User: The target is Anaphase-promoting complex subunit 10.

Target sequence: MQQDEDEGERREIGKLAVWSVSSAKPGNGVDLLRDASLETYWQSDGAQPHLVNIQFQKKVRLQLLAIYVDFKLDESYTPNKISVRTGNSFYDLREIKMVELAEPVGWVKVSLCPTDSKEYLRAFLVQLAVLSNHQNGRDTHIRQIKIYGPRQNAVIGHPFCFNTIDFSMRSSVR

Starting binder sequence: MSSERDEEEAKRLIRELYERFGYDVTYDGRKLKATSEDGKSIAAYLNEELESFLDMVRAIYLFAQ

Folding the sequences together gives this model.
């Protein structure tokens, strides 16, 4: 029944993680990032940067991070600059992508594939940091987050991480 | 080692989450959620690596420390 969340040779792996956020307004907590609803959102309630931590029990291979945001509904709560970090712990996180968003509406897809390697990045921890919002807003909304790795253990030959053009893929009907 | 030991350990960890770290833990059959009055929010889900209630409680407890 997870076919809608899987895309060809990738698997949505978010359920394998413990999810936490740096702050949340009561009733708008971390679980709303994963409730399969575009009508609800996690709302931060604290200082920037706002953090979403996705922590796995063992190292996973990483392929894609997708977040749903909606500038038309969320205005100053909409992220405009995000940093994606990975590591084995909070102490060795390394930024792998910095993304600026211009009035986004819909799924923003961020490739987690290394630019200089064909192997998948492996990590215990993925952190999404909202560094700033549109219109100088303090607190942020994100309505859904999905995180993908390759299909587990069904390897034909040597699986490679595709370096795709992330923005051109976000509106794909694939 | 029995499922009774697992249940007792889960209860102990949930009590510690409340007493030491201020988390209120709820479970809805799919996810285990820990929330605090100061706005901290953590969730864990049943999956192939967190196969039991205790597994989810342990995962949240390790994060909360």
């Amino acid at each position: 029944m997870q076919q809608d969340e899987d895309e060809g040779e990738r698997r949505e792996i978010g359920k394998l993680a413990v999810w936490s956020v740096s702050s949340a307004k009561p009733g708008n907590g971390v679980d709303l990032l994963r409730d399969a609803s575009l009508e609800t959102y996690w709302q931060s309630d604290g200082a920037q940067p706002h953090l979403v931590n996705i922590q796995f029990q063992k190292k996973v291979r990483l392929q894609l991070l997708a977040i749903y945001v909606d500038f038309k509904l969320d205005e100053s709560y909409t992220p405009n600059k995000i940093s994606v970090r990975t590591g084995n712990s909070f102490y060795d996180l390394r930024e792998i992508k910095m993304v600026e968003l211009a009035e986004p509406v819909g799924w923003v897809k961020v490739s987690l594939c290394p630019t200089d390697s064909k192997e998948y990045l492996r990590a215990f921890l993925v952190q999404l940091a909202v560094l700033s919002n549109h219109q100088n807003g303090r607190d942020t909304h994100i309505r859904q987050i999905k995180i993908y790795g390759p299909r587990q253990n069904a390897v034909i030959g040597h699986p490679f991480c595709f370096n795709t053009i992330d923005f051109s893929m976000r509106s794909s009907v694939r | 080692m029995s499922s009774e030991r697992d249940e007792e350990e889960a209860k102990r960890l949930i009590r510690e989450l409340y007493e030491r770290f201020g988390y209120d833990v709820t479970y809805d059959g799919r996810k285990l959620k820990a929330t605090s009055e100061d706005g901290k929010s953590i969730a864990a889900y049943l999956n192939e690596e967190l196969e039991s209630f205790l597994d989810m409680v342990r995962a949240i407890y390790l994060f909360a420390q």

All structures and outcomes here are computed predictions, with no experiment to confirm them.

Round 1 is K33->I/N47->Y. Binder K33, on strand 2, forms a salt bridge with target D31. Binder loop residue N47 lies against target K15 and L16 and hydrogen bonds to the K15 backbone. What happens?

Expert: The variant scores below the starting design, which remains the parent. I33 and Y47 touch the same neighbors, but the salt bridge and hydrogen bond are gone. Binder K31 also loses its bridge to target D31, and binder E48 lets go of target R11 and L16. Packing alone probably cannot make up for these polar contacts.

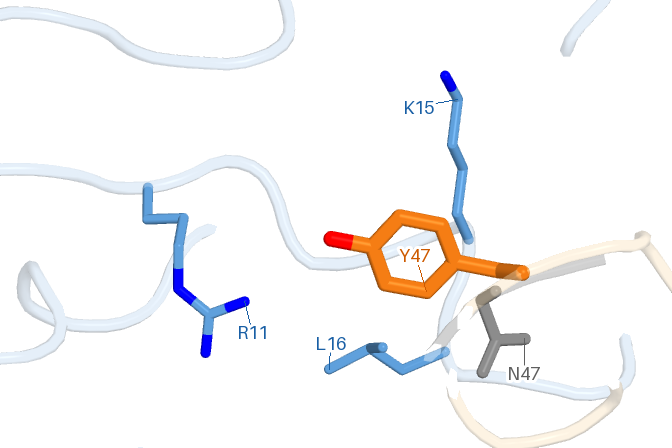
N47->Y is shown with the old side chain in gray, the new one in orange, and target R11, K15 and L16 in blue. These views use one predicted model apiece and draw its polar contacts as dashes; only those that persist from model to model count as bonds in the text.

User: Round 2 is Y45->I/E48->A/A59->R. Y45, on binder strand 3, rests against target W19 and R34. Loop residue E48 pairs with target R11 and touches L16, while A59, on helix 2, grazes target V18 and Q57.

Expert: This is a large predicted loss, with no reliable placement of the binder. Removing a charge pair, shrinking the tyrosine or crowding in an arginine could each contribute.

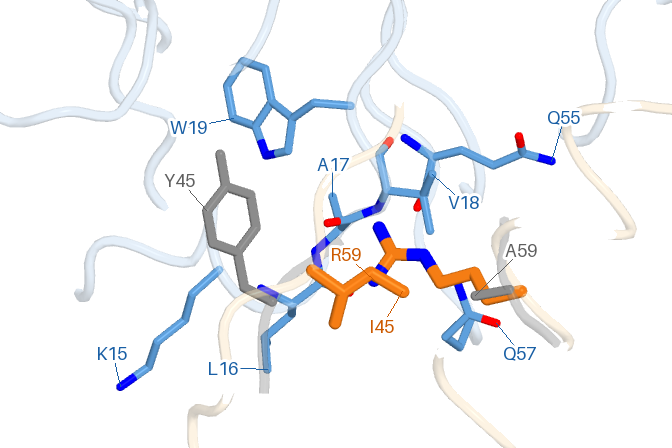
Y45->I/A59->R is overlaid on the parent's pose near target V18, W19 and Q57.

User: Round 3 puts S41->I/A43->F/Y45->Q on strand 3. S41 and A43 make backbone hydrogen bonds with target V21 and W19, respectively. S41 also touches target V30 and bonds to its backbone, and Y45 meets target W19 and R34.

Expert: It comes out far behind in the prediction, and its position on the target is uncertain. This strand pairs with a target strand, and the added bulk or the missing serine hydroxyl may upset the fit, though no single replacement can be blamed.

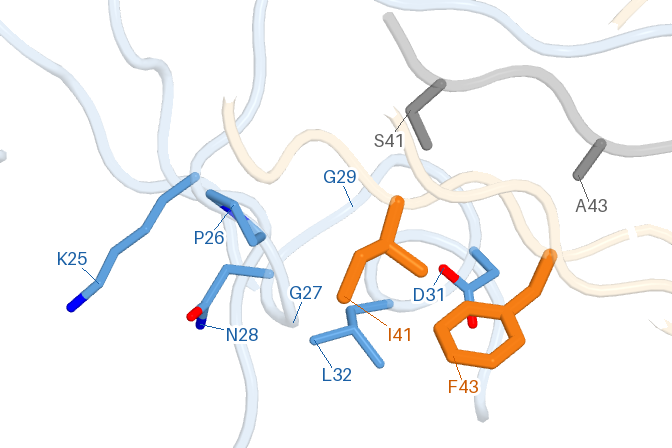
S41->I/A43->F is laid onto the parent's pose, with target N28, G29 and D31 among the residues drawn.

User: What about round 4, G39->R/Y45->R/E49->Q? G39, on strand 3, shares a backbone hydrogen bond with target A24. Y45 contacts target W19 and R34, and loop residue E49 forms a salt bridge with target K58.

Expert: The variant is predicted to bind far worse, and no dependable complex emerges. Every replacement makes the binder more positive, which may suit a surface bearing R34 and K58 poorly.

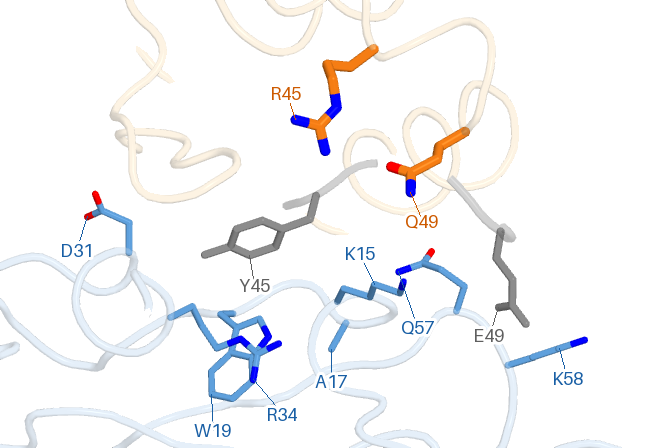
Y45->R/E49->Q is superimposed on the parent's pose beside target W19, R34 and K58.

User: Round 5 changes the binder loop with E48->L/L50->K. E48 bridges to target R11 and touches L16, and L50 leans on target Q57.

Expert: The pair is computed to be strongly unfavorable, leaving no trustworthy contacts to read. Removing the acid that pairs with target R11 while adding a positive charge nearby is a plausible cause.

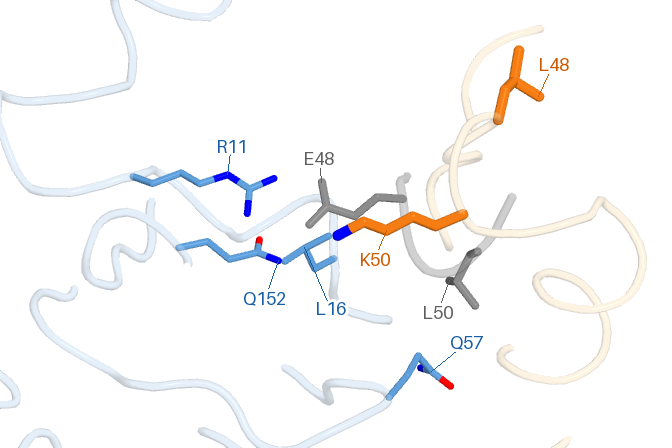
E48->L/L50->K appears on the parent's pose with target R11, L16 and Q57.

User: Round 6 is F21->Y/I42->M. Binder F21, on helix 1, has no consistent target contact, and I42, on strand 3, sits against target S20.

Expert: This scores above the parent, and both replacements carry forward. M42 still touches target S20, Y21 still has no regular partner on the target, and binder F63 loses contact with target S20 and F90. These contacts do not explain the gain.

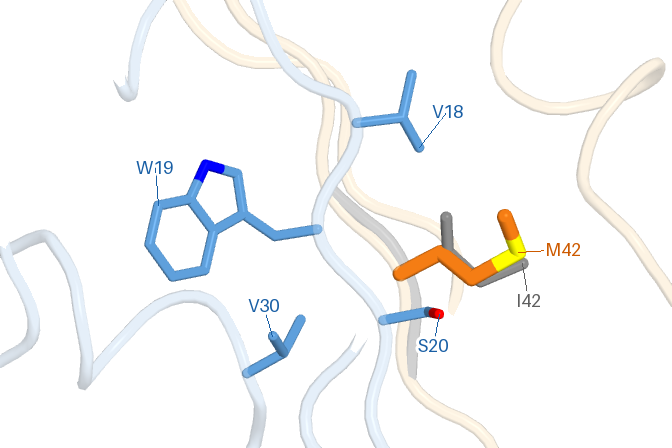
I42->M is shown with target V18, W19, S20 and V30.

User: Round 7 is G39->L alone, at the glycine whose backbone bonds to target A24. How does it fare?

Expert: It scores far below the parent, with no convincing bound arrangement. Glycine allows backbone shapes and close approaches that leucine resists, and this end of the strand may need that freedom. That would also fit round 4, which includes G39->R.

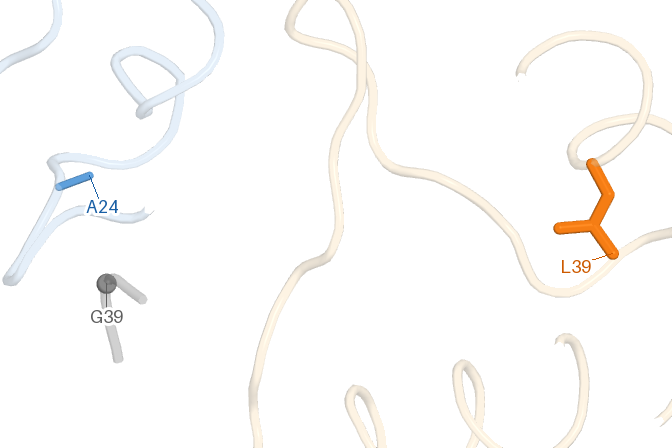
G39->L is overlaid on the parent's pose next to target A24.

User: Round 8 is S41->E. The serine pairs with the backbone of target V21, touches V30 and hydrogen bonds to the V30 backbone.

Expert: The result is a predicted gain, so E41 joins the parent. It keeps those contacts and also lies against target A24 and G29. The longer side chain's extra packing seems to outweigh having its negative charge close to target D31.

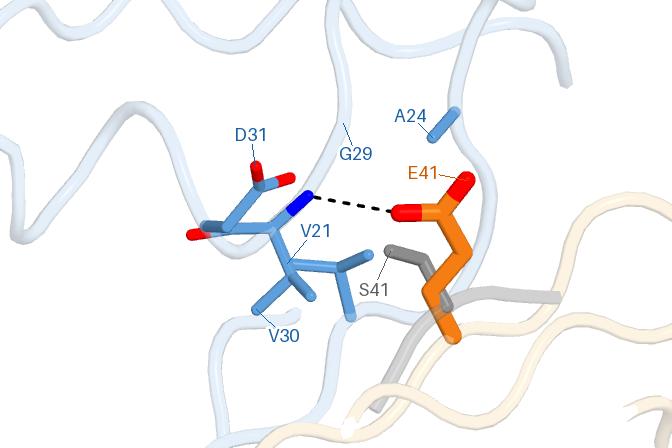
S41->E is drawn among target V21, A24, G29, V30 and D31.

User: Round 9 is A44->G/L50->F. A44, on strand 3, only brushes target A17 and V18, and L50 now just grazes target Q57.

Expert: The variant falls far behind in the prediction. F50 and binder A59 settle against target Q57, and binder I60 reaches target V18. However, binder N47 stops packing against target K15 and L16, and binder E48 loses its bridge to target R11. Glycine may loosen the strand and shift the following loop, but its effect is not isolated.

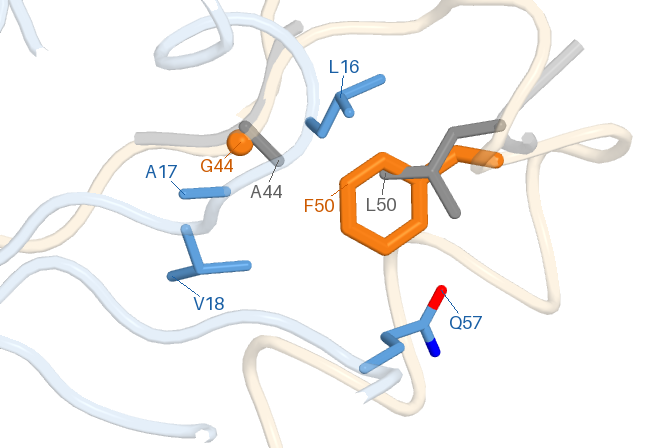
A44->G/L50->F is shown with target L16, A17, V18 and Q57.

User: Round 10 is L32->A, on binder strand 2, where the leucine makes no lasting target contact.

Expert: A large predicted loss follows, and the binder cannot be placed reliably. Target contacts do not explain it. The smaller side chain may alter the binder's internal packing in a way this particular parent cannot absorb.

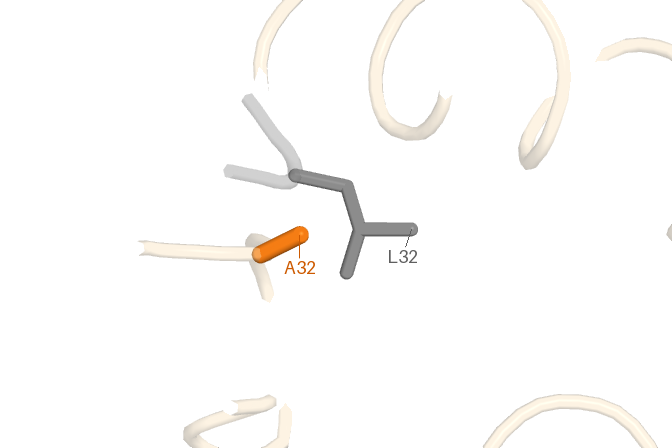
L32->A is laid onto the parent's pose, with no target residue close enough to draw.

User: Round 11 is K33->Y/Y45->V/A59->I. K33 pairs with target D31, Y45 lies against target W19 and R34, and A59 skims target V18 and Q57.

Expert: The combination is computed to be highly unfavorable and yields no credible complex. As in round 1, it removes a lysine that complements target D31, although the other replacements may matter as much.

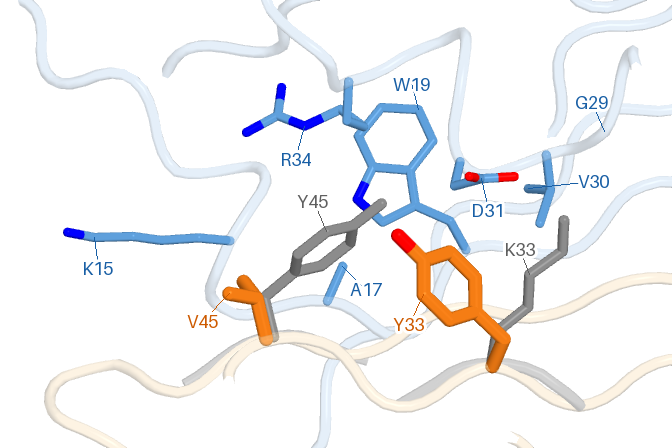
K33->Y/Y45->V is superimposed on the parent's pose near target W19, D31 and R34.

User: Round 12 is L32->A/A43->I/L50->F. Binder L32 has no stable target contact, A43 bonds backbone to backbone with target W19, and L50 lightly touches target Q57.

Expert: This comes out ahead in the prediction and becomes the parent. I43 keeps the backbone bond and nestles against target W19, V30 and D31, F50 rests on target Q57, and A32 stays out of the interface. Binder E41, F63 and Q65 gain contact with target V21, F56 and F90, respectively, while binder K31 releases target D31.

L32->A and L50->F both appear in earlier losses, so context evidently matters. Isoleucine suits a strand and can cover the nonpolar side chains of target W19 and V30, making it a plausible contributor, but no variant tests it alone.

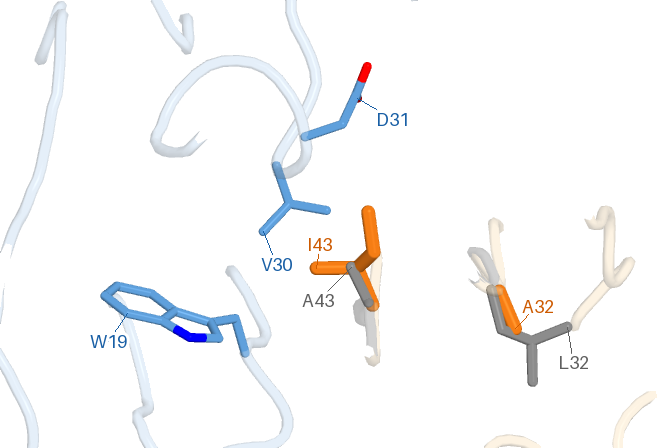
L32->A/A43->I is shown with target W19, V30 and D31.

User: Round 13 is K40->E, on strand 3. The lysine makes only glancing contact with target V21, S22 and S23.

Expert: The variant is predicted to bind much worse. E40 still brushes target V21 and S22, but the contacts that binder E41, F63 and Q65 gain in round 12 disappear. Reversing the charge beside E41 may shift how the whole binder sits.

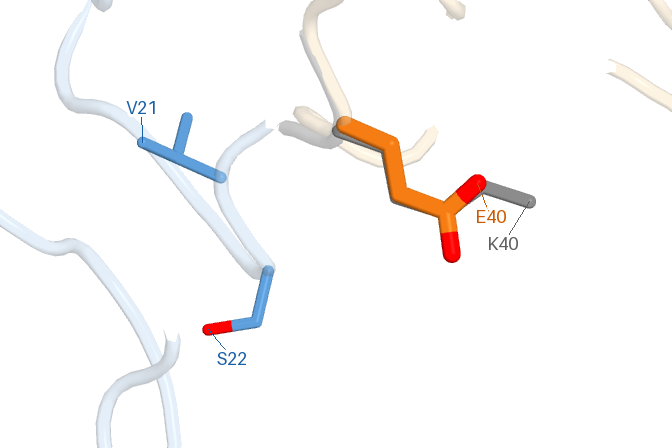
K40->E is drawn beside target V21 and S22.

User: Round 14 is E41->D/E49->M/Q65->R. E41 touches target V21, A24, G29 and V30, with hydrogen bonds to the V21 and V30 backbones. E49 now hardly reaches target K58, and Q65, at the binder's end, rests on target F90.

Expert: It scores far below the parent, and the bound arrangement is unclear. Aspartate keeps the charge but may be too short to reproduce glutamate's contacts. The other replacements could also be responsible.

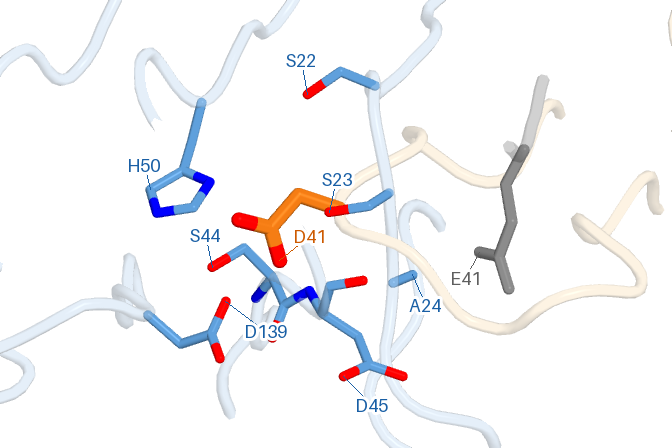
E41->D is overlaid on the parent's pose, with target S22, S23 and A24 among the residues drawn.

User: Round 15 is Y45->N. In this parent, the tyrosine leans on target R34.

Expert: That brings a large predicted loss. N45 merely grazes target K15, binder K33 stops packing against target D31, and binder E41 no longer packs against target V21 and G29. With nothing else changed, the short side chain probably leaves this stretch of strand poorly supported.

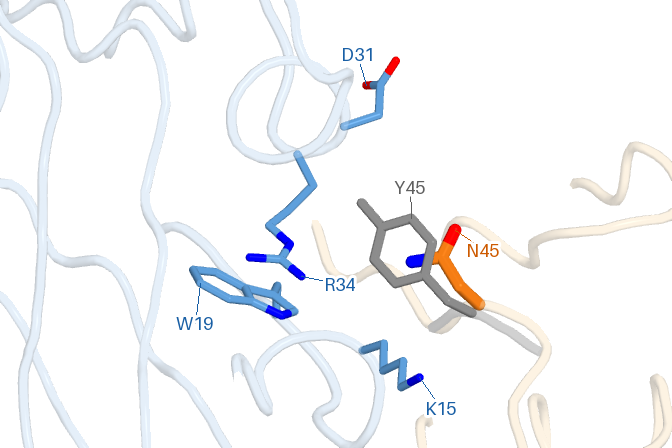
Y45->N is shown with target K15, W19, D31 and R34.

User: Round 16 is Y45->E/N47->S/E49->P. Y45 contacts target R34, N47 touches target K15 and L16 and bonds to the K15 backbone, and E49 skims target K58.

Expert: The prediction is about level, so the parent stays. E45 lies against target K15, and S47 keeps both its contact and its hydrogen bond with that residue. P49 meets target L16, and binder F50 gains target L16 and A17. Meanwhile, binder I43 and Q65 lose their packing against target W19 and F90, respectively. The new contacts around the loop may offset these losses and the missing tyrosine.

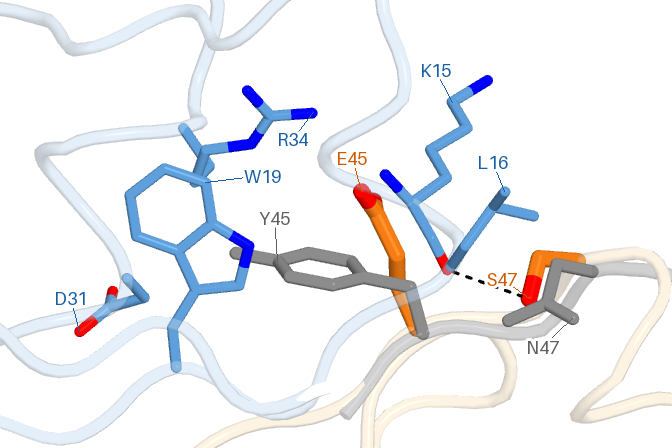
Y45->E/N47->S is drawn with target K15, L16, W19, D31 and R34.

User: Which design is best overall, and what does this target want from a binder?

Expert: The round 12 design is best and scores far above the start. It carries F21->Y/L32->A/S41->E/I42->M/A43->I/L50->F, and its interface is predicted with confidence.

Final binder sequence: MSSERDEEEAKRLIRELYERYGYDVTYDGRKAKATSEDGKEMIAYLNEEFESFLDMVRAIYLFAQ

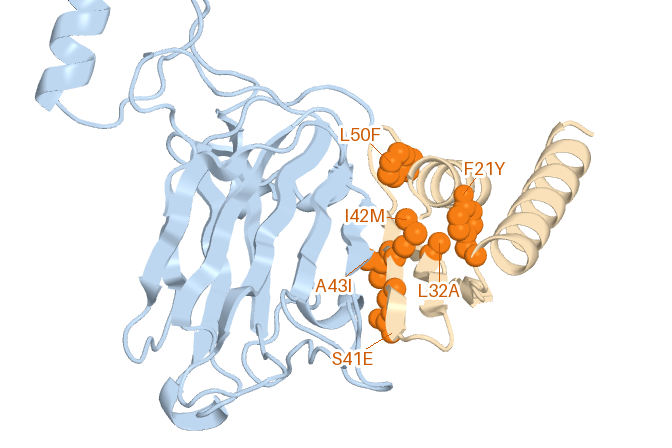
The final complex shows the target in pale blue and the binder in pale orange, with side chains that differ from the start as orange spheres.

The predictions favor a binder strand whose backbone pairs with target A24, V21 and W19 through positions 39, 41 and 43. Along it, they prefer glycine at 39 and a glutamate at 41 long enough to reach target A24, G29 and V30. Isoleucine at 43 covers target W19 and V30, and methionine at 42 meets target S20, though both are supported only in combination with other replacements.

Around that strand, the favored design pairs binder K33 with target D31 and binder E48 with target R11, and places a small polar side chain at 47, which bonds to the target K15 backbone. Binder Y45 rests on target R34, binder F50 on target Q57, binder F63 on target V18 and Q55 through Q57, and binder Q65 on target F90.

The predictions argue against bulk at binder position 39, an acid at 40, and shortening Y45 without compensating contacts nearby. Less directly, they disfavor glycine at 44 and giving up the charges at 33 and 48. Even away from the interface, a replacement such as L32->A needs to be judged together with those that accompany it.